Q: The target is bacterial pyridoxine/pyridoxamine 5'-phosphate oxidase: MDPDRLLNLRADYESEGLSRSDLTPEPFELFVAWFSDALESGLVEPHAFVLATAGGEARPSARTVLVREMDSRGIVFYTNYQSRKGAELAANPRASAVFLWMPLHRQVRIEGRVEKVAAAQSDAYFSSRPPGSRLSAASSPQSETIPSRAWLEERTEELRRRYPDGDLPRPEEWGGYRLNPDYYEFWRGRPSRLHDRFEYRLRHGAWVTERLAP

The starting design is a 65-residue minibinder: QEERINFDDDMLRIVIDLVHYSKDPGRVLRAFERHLLAYSEEEQRDIIRRFREHRRAALARYAAE

Modelled complex:
Amino acid sequence: MDPDRLLNLRADYESEGLSRSDLTPEPFELFVAWFSDALESGLVEPHAFVLATAGGEARPSARTVLVREMDSRGIVFYTNYQSRKGAELAANPRASAVFLWMPLHRQVRIEGRVEKVAAAQSDAYFSSRPPGSRLSAASSPQSETIPSRAWLEERTEELRRRYPDGDLPRPEEWGGYRLNPDYYEFWRGRPSRLHDRFEYRLRHGAWVTERLAP
Amino acid sequence: QEERINFDDDMLRIVIDLVHYSKDPGRVLRAFERHLLAYSEEEQRDIIRRFREHRRAALARYAAE
Repeated sequence: MDPDRLLNLRADYESEGLSRSDLTPEPFELFVAWFSDALESGLVEPHAFVLATAGGEARPSARTVLVREMDSRGIVFYTNYQSRKGAELAANPRASAVFLWMPLHRQVRIEGRVEKVAAAQSDAYFSSRPPGSRLSAASSPQSETIPSRAWLEERTEELRRRYPDGDLPRPEEWGGYRLNPDYYEFWRGRPSRLHDRFEYRLRHGAWVTERLAP
Repeated sequence: QEERINFDDDMLRIVIDLVHYSKDPGRVLRAFERHLLAYSEEEQRDIIRRFREHRRAALARYAAE
């Protein structure tokens, strides 16, 4: 076997980073492709992301959230609108999301504006959940201090007694948000620490791509 | 494969969206089918039944977009 042929194969592996020719014209297409790669790889929670928000004082907070739905306008997650993230989004409807797919050495950052999804969409999602999940969503004052686990259990039991089949209506304060992107960054880790970074920015209705320094 | 993807209702909705928006839906479906092999035949039938139910709902949502 030709030794230079083996070295060329190694170079091919090292060149399998992210290049401009790998970019799609629309960043959502690349996001779906990378998300599908994460699913195919067997990642346990490929739909988990860190959502960063900041209210009127510009003090950021962040937490893990799960993508529940996606469409051409962005990614959807469901939460209590009165939670810390909900209060911050009410004061400042801008957010950043980070998908970290470590086994693939990939990260995607998404920035944009957040809006509530239509009430009908939130109703449909709520009614599709298992009865226990519906009761939990209705009984928990997410992000507020509570005196004990027993207190929460009592609230849940009261709702269970009122709605034994779990047929409660969606709480007004519980529903969906859509993060509507105007910025993506696709990051690919490399052994040399000269990681590949490409950003997409929405400018005048069109996506503009640029390579970023690592 | 003791650590397997949990195909709860939320994950099934995500798979359906990935199939819908992917340029290669067959690849996504094959990945889903491959991961199903970690389950018993009875469990596979239940997961597939729930997938079909969620897909019908998703098609209505896509049509409203």

Where do they meet?

A: The binder's first helix lies along a largely hydrophobic patch that includes target V32, F35, L39 and M70, with target R68 and Y125 to one side. Its second helix faces the acidic target residues D37 and E40. All structures and binding outcomes here are computed rather than measured.

Q: Is D17->A in the binder likely to strengthen binding?

A: Yes, likely. Binder D17, in the first helix, rests against target M70 and hydrogen-bonds to its backbone. Alanine keeps the packing without the bond, while binder I14 loses touch with target R68, and binder R61 with target E69. Shedding a charge beside a hydrophobic patch may be worth more than those contacts. This mutant becomes the running best.

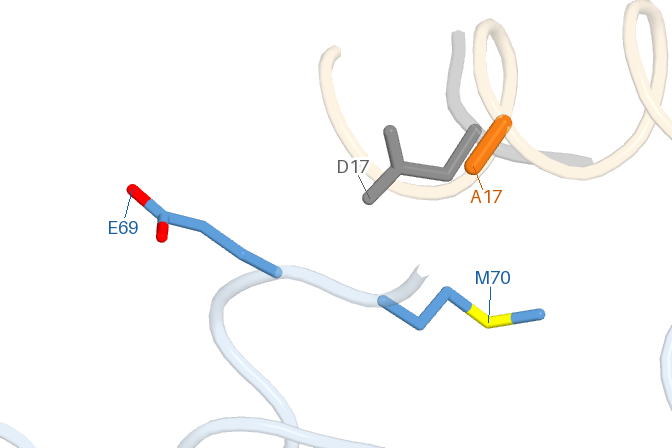
D17->A beside target E69 and M70, with the old side chain gray, the new one orange and target residues blue. Only one of the repeated predictions is pictured each time, with dashes for its possible hydrogen bonds; the discussion ignores those that don't recur across predictions.

Q: After L18->Q, does the binder attach better than before?

A: No, it is predicted to attach far less well. Binder L18, in the first helix, nestles among target V32, F35, L39 and M70. With glutamine, the binder cannot be placed reliably on the target. A polar amide is probably costly to bury among side chains that offer it no good hydrogen-bond partner.

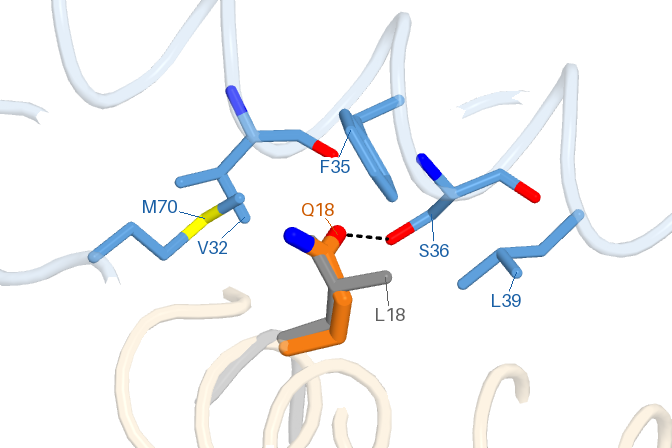
L18->Q among target V32, F35, S36, L39 and M70.

Q: How would you describe the impact of D9->N/D10->E/V15->P?

A: Negative, most likely. All are in the first helix. Binder position 9 only grazes target S128 either way. Binder E10 keeps aspartate's salt bridge to target R68 and hydrogen bond to target Y125, and adds a bridge to target R129. Binder P15 loses most of valine's packing against target L39. Proline may distort the helix, but the effects of these changes cannot be separated.

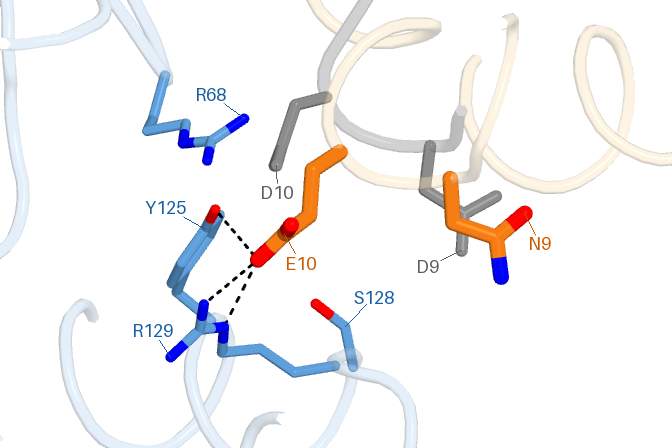
D10->E and D9->N near target R68, Y125, S128 and R129.

Q: Would L18->Y be a step backward?

A: Yes, predicted binding worsens sharply. Leucine's fit against target V32, F35, L39 and M70 gives way to no dependable bound arrangement. Tyrosine is bulkier, more rigid and tipped with a hydroxyl. Taken with the glutamine result, this suggests that the spot selects for both shape and nonpolar character.

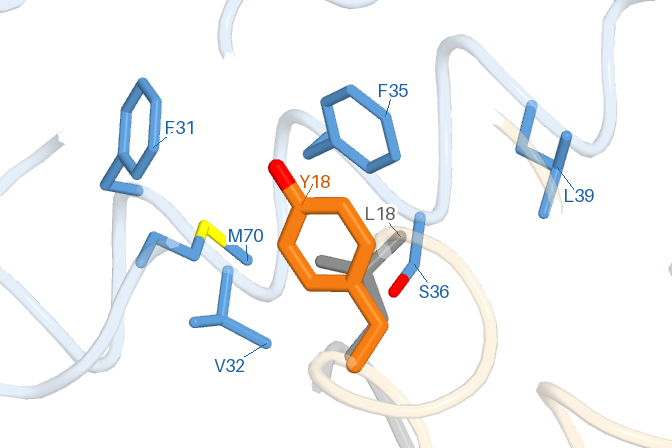
L18->Y among target F31, V32, F35, S36, L39 and M70.

Q: Is R27->P likely to strengthen binding?

A: No, it probably weakens it greatly. Binder R27, in the second helix, forms salt bridges with target D37 and E40, whereas proline makes no lasting contact. Losing the positive charge opposite this acidic edge is a plausible cause, and proline may also disturb the helix.

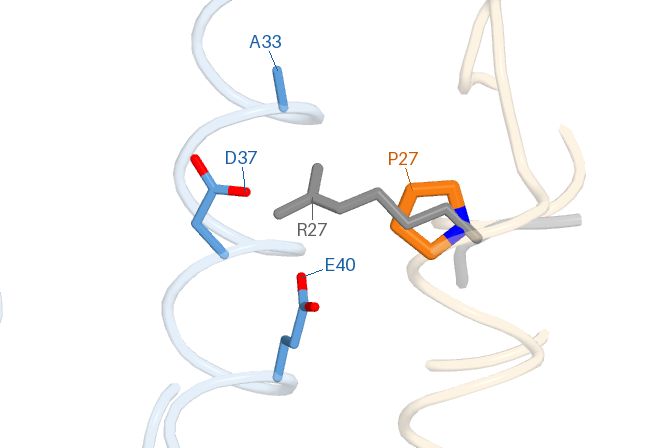
R27->P opposite target A33, D37 and E40.

Q: Does the binder attach better after I5->T/D10->E/K23->G?

A: No, it is expected to attach much less well. Binder loop position 5 trades packing on target G42 for a hydrogen bond to the backbone of target L43. Binder E10 again adds a salt bridge to target R129, and glycine at binder loop position 23 gives up lysine's contact with target E29. Lost packing or a looser loop might outweigh the new polar contacts, though no single change can be blamed.

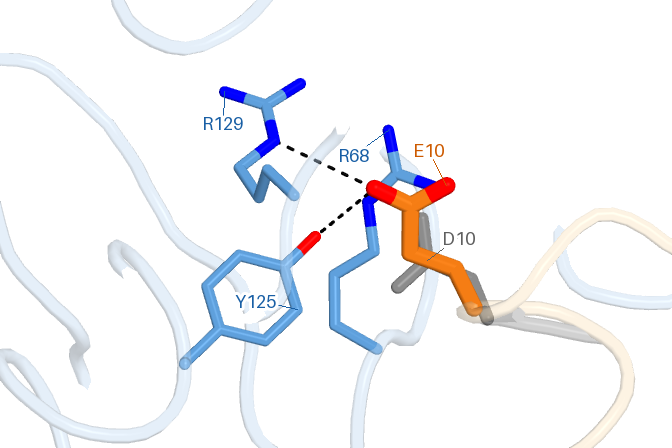
D10->E beside target R68, Y125 and R129.

Q: What impact does R34->Q/H35->N/R61->K have on binding?

A: Positive, most likely. In the second helix, binder Q34 drops the salt bridge that arginine makes with target E40 in the running best. Binder N35 keeps histidine's hydrogen bond to the backbone of target L39, but not the one to target E40. Binder position 61, in the third helix, has no stable contact before or after.

Elsewhere, binder R27 gains packing against target D37, and binder A31 against target L39. Smaller side chains may let the second helix settle more snugly, but the credit belongs to the group. These changes join D17->A in the running best.

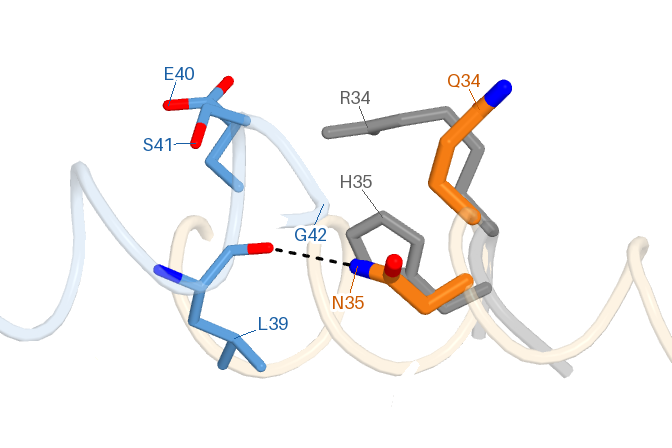
H35->N and R34->Q near target L39, E40, S41 and G42.

Q: Would S22->G set this binder back?

A: Yes, modelled binding worsens. This binder loop position only brushes target V32 with either residue. Binder K23 gains a salt bridge to target E29, while binder R27 loses its packing on target D37. The contacts give no clear explanation, but glycine may make the link between the helices too flexible.

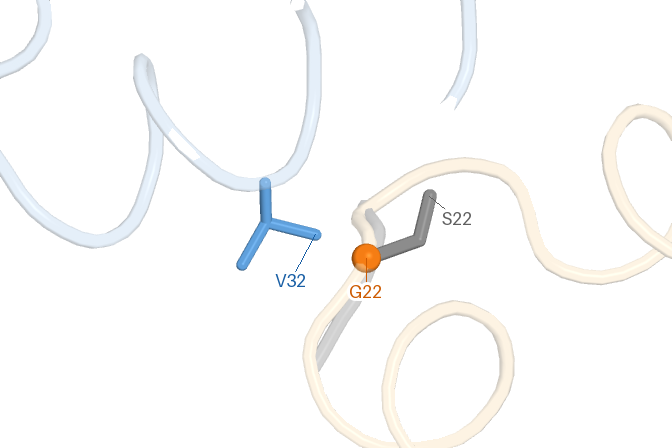
S22->G near target V32.

Q: Is V15->L/A17->D/A60->R likely to make binding stronger?

A: No, it probably makes it far weaker. Although larger than valine, binder L15 scarcely reaches target L39. Binder D17 regains its hydrogen bond to the backbone of target M70, and binder position 60, in the third helix, still has no settled contact. Binder I14 gains packing on target R68 and M70, but several contacts go, including binder L18 with target V32. The aspartate undoes an earlier predicted gain, and leucine may shift the first helix, though their shares are unknown.

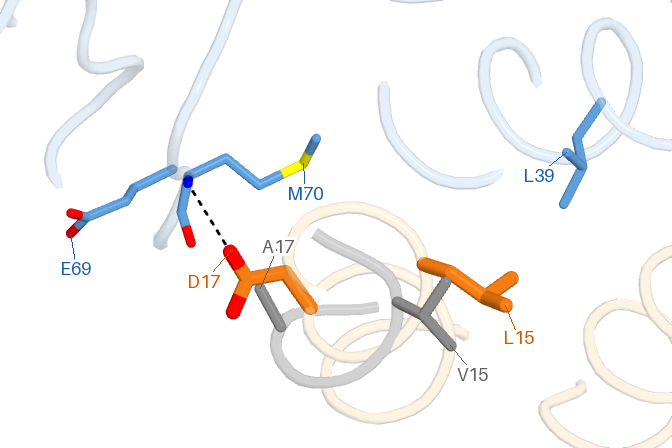
A17->D and V15->L beside target L39, E69 and M70.

Q: With I14->F/F32->V/N35->H, does the binder hold on better?

A: No, its predicted hold is much poorer. In the first helix, binder F14 keeps isoleucine's contacts with target F35 and V67 and also reaches target H47 and M70. In the second, binder H35 adds packing on target L39 and G42, while binder position 32 still only skims target L39. However, binder I5 parts from target L39 and G42, and binder M11 from target P46. The new ring may displace its neighbours, or valine may underfill the binder's core; this mutant cannot tell those apart.

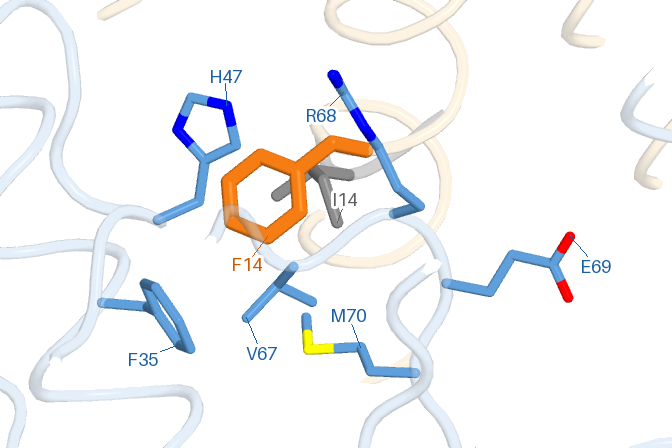
I14->F among target F35, H47, V67, R68, E69 and M70.

Q: How would you describe the effect of A17->R?

A: Negative, most likely. Arginine lies against target M70, as alanine does. Binder I14 regains contact with target R68, while binder R27 loses packing on target D37. Since alanine is predicted to beat both an acidic and a basic residue, this position seems to prefer something small and uncharged.

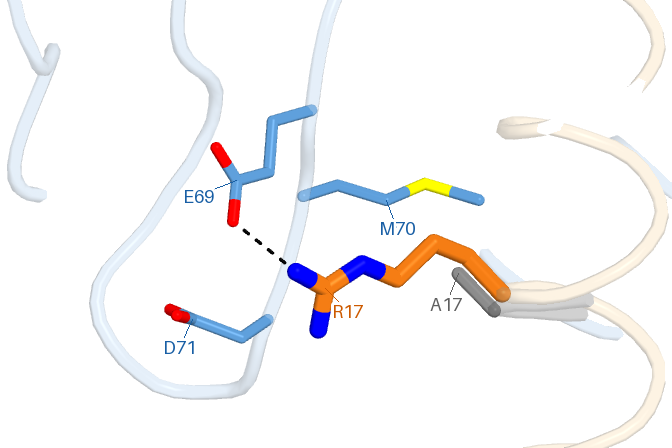
A17->R beside target E69, M70 and D71.

Q: Would A31->N be a step backward?

A: Yes, a large one in the predictions. Binder A31, in the second helix, tucks against target L39 and E40. Asparagine hydrogen-bonds to target E40 but leaves target L39, which also loses its packing with binder V15 and its backbone hydrogen bond with binder N35. A larger polar side chain probably props apart surfaces that alanine lets meet.

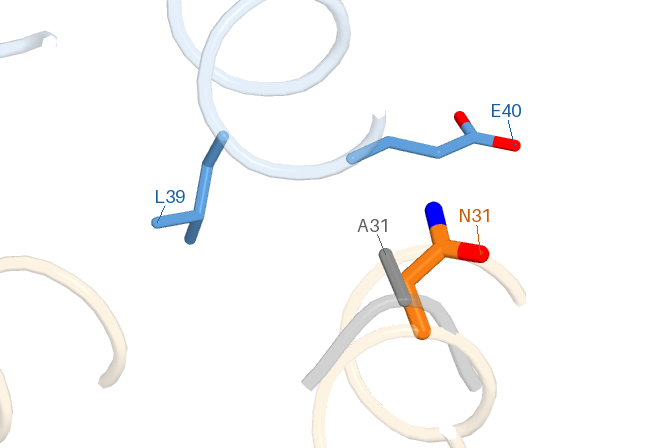
A31->N next to target L39 and E40.

Q: Is M11->H likely to strengthen binding?

A: No, it probably weakens it a great deal. Binder M11, in the first helix, lies across target P46 and H47, and histidine keeps only the latter contact. Binder I5 and A31 also come away from target L39. A flexible nonpolar chain seems to follow this target loop better than a polar ring does.

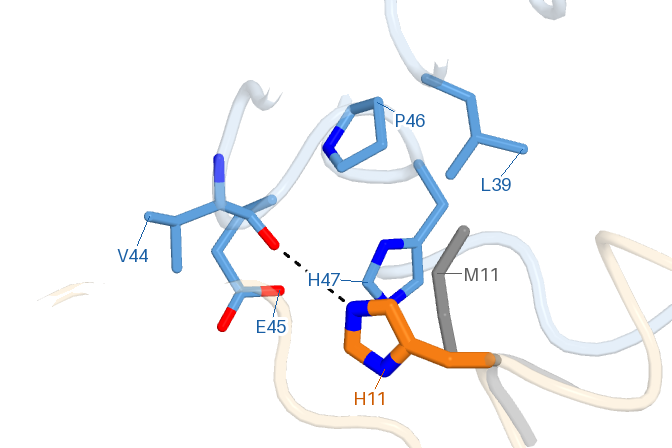
M11->H near target L39, V44, E45, P46 and H47.

Q: After E53->A, does the binder attach better than before?

A: No, it is predicted to attach about as before. Neither residue at this third-helix position makes a persistent target contact, which probably explains the indifference. Binder R27 loses its packing on target D37 here too, so that loss alone is unlikely to explain other setbacks. The change is not carried forward.

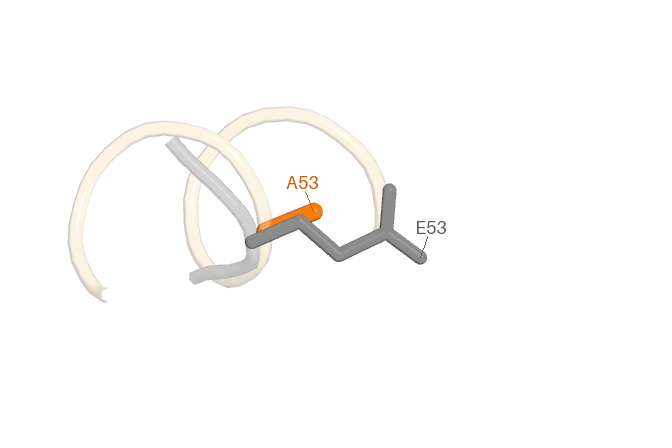
E53->A, with no target residue close enough to be drawn.

Q: What is the impact of I5->L/L18->F/A31->I?

A: Strongly negative, most likely. In the running best, binder I5 touches target L39, G42 and L43, binder L18 touches target V32, F35 and M70, and binder A31 touches target L39 and E40. The mutant has no trustworthy bound position. Crowding at binder positions 18 and 31 would fit the earlier single changes, but no cause is isolated here.

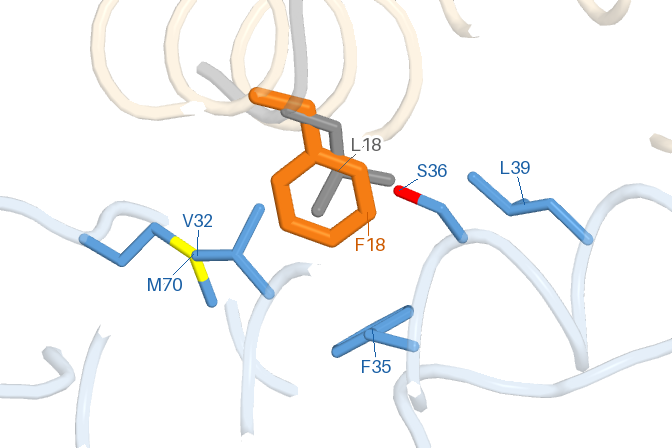
L18->F among target V32, F35, S36, L39 and M70.

Q: Which design comes out best overall?

A: The one carrying D17->A/R34->Q/H35->N/R61->K, which has a confidently modelled interface and is predicted to bind better than the start: QEERINFDDDMLRIVIALVHYSKDPGRVLRAFEQNLLAYSEEEQRDIIRRFREHRRAALAKYAAE

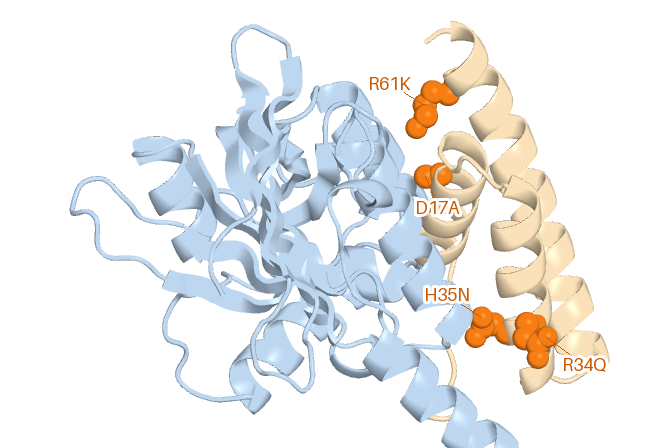
The whole final complex, with the target pale blue, the binder pale orange and side chains that differ from the start as orange spheres.

Q: What does this target want from a binder?

A: The predictions favor well-fitted nonpolar side chains along the binder's first helix: leucine at 18 against target V32, F35 and M70, methionine at 11 against target P46 and H47, and a small alanine at 17. On the second helix, they favor arginine at 27 opposite target D37 and E40, and alanine at 31 close to target L39. Binder Q34, N35 and K61 are favored as a set.

Binder I5, I14 and V15 add nonpolar packing, and binder D10 pairs with target R68, but these are changed only in combinations. Binder F7 and Y21 also touch the target and remain untested.

The predictions argue against polar or aromatic replacements at binder positions 11 and 18, charge at 17, extra bulk at 31, proline in the contacting helices and glycine in the loop between them. An added hydrogen bond or salt bridge is no guarantee of better predicted binding; preserving the close fit appears to matter more.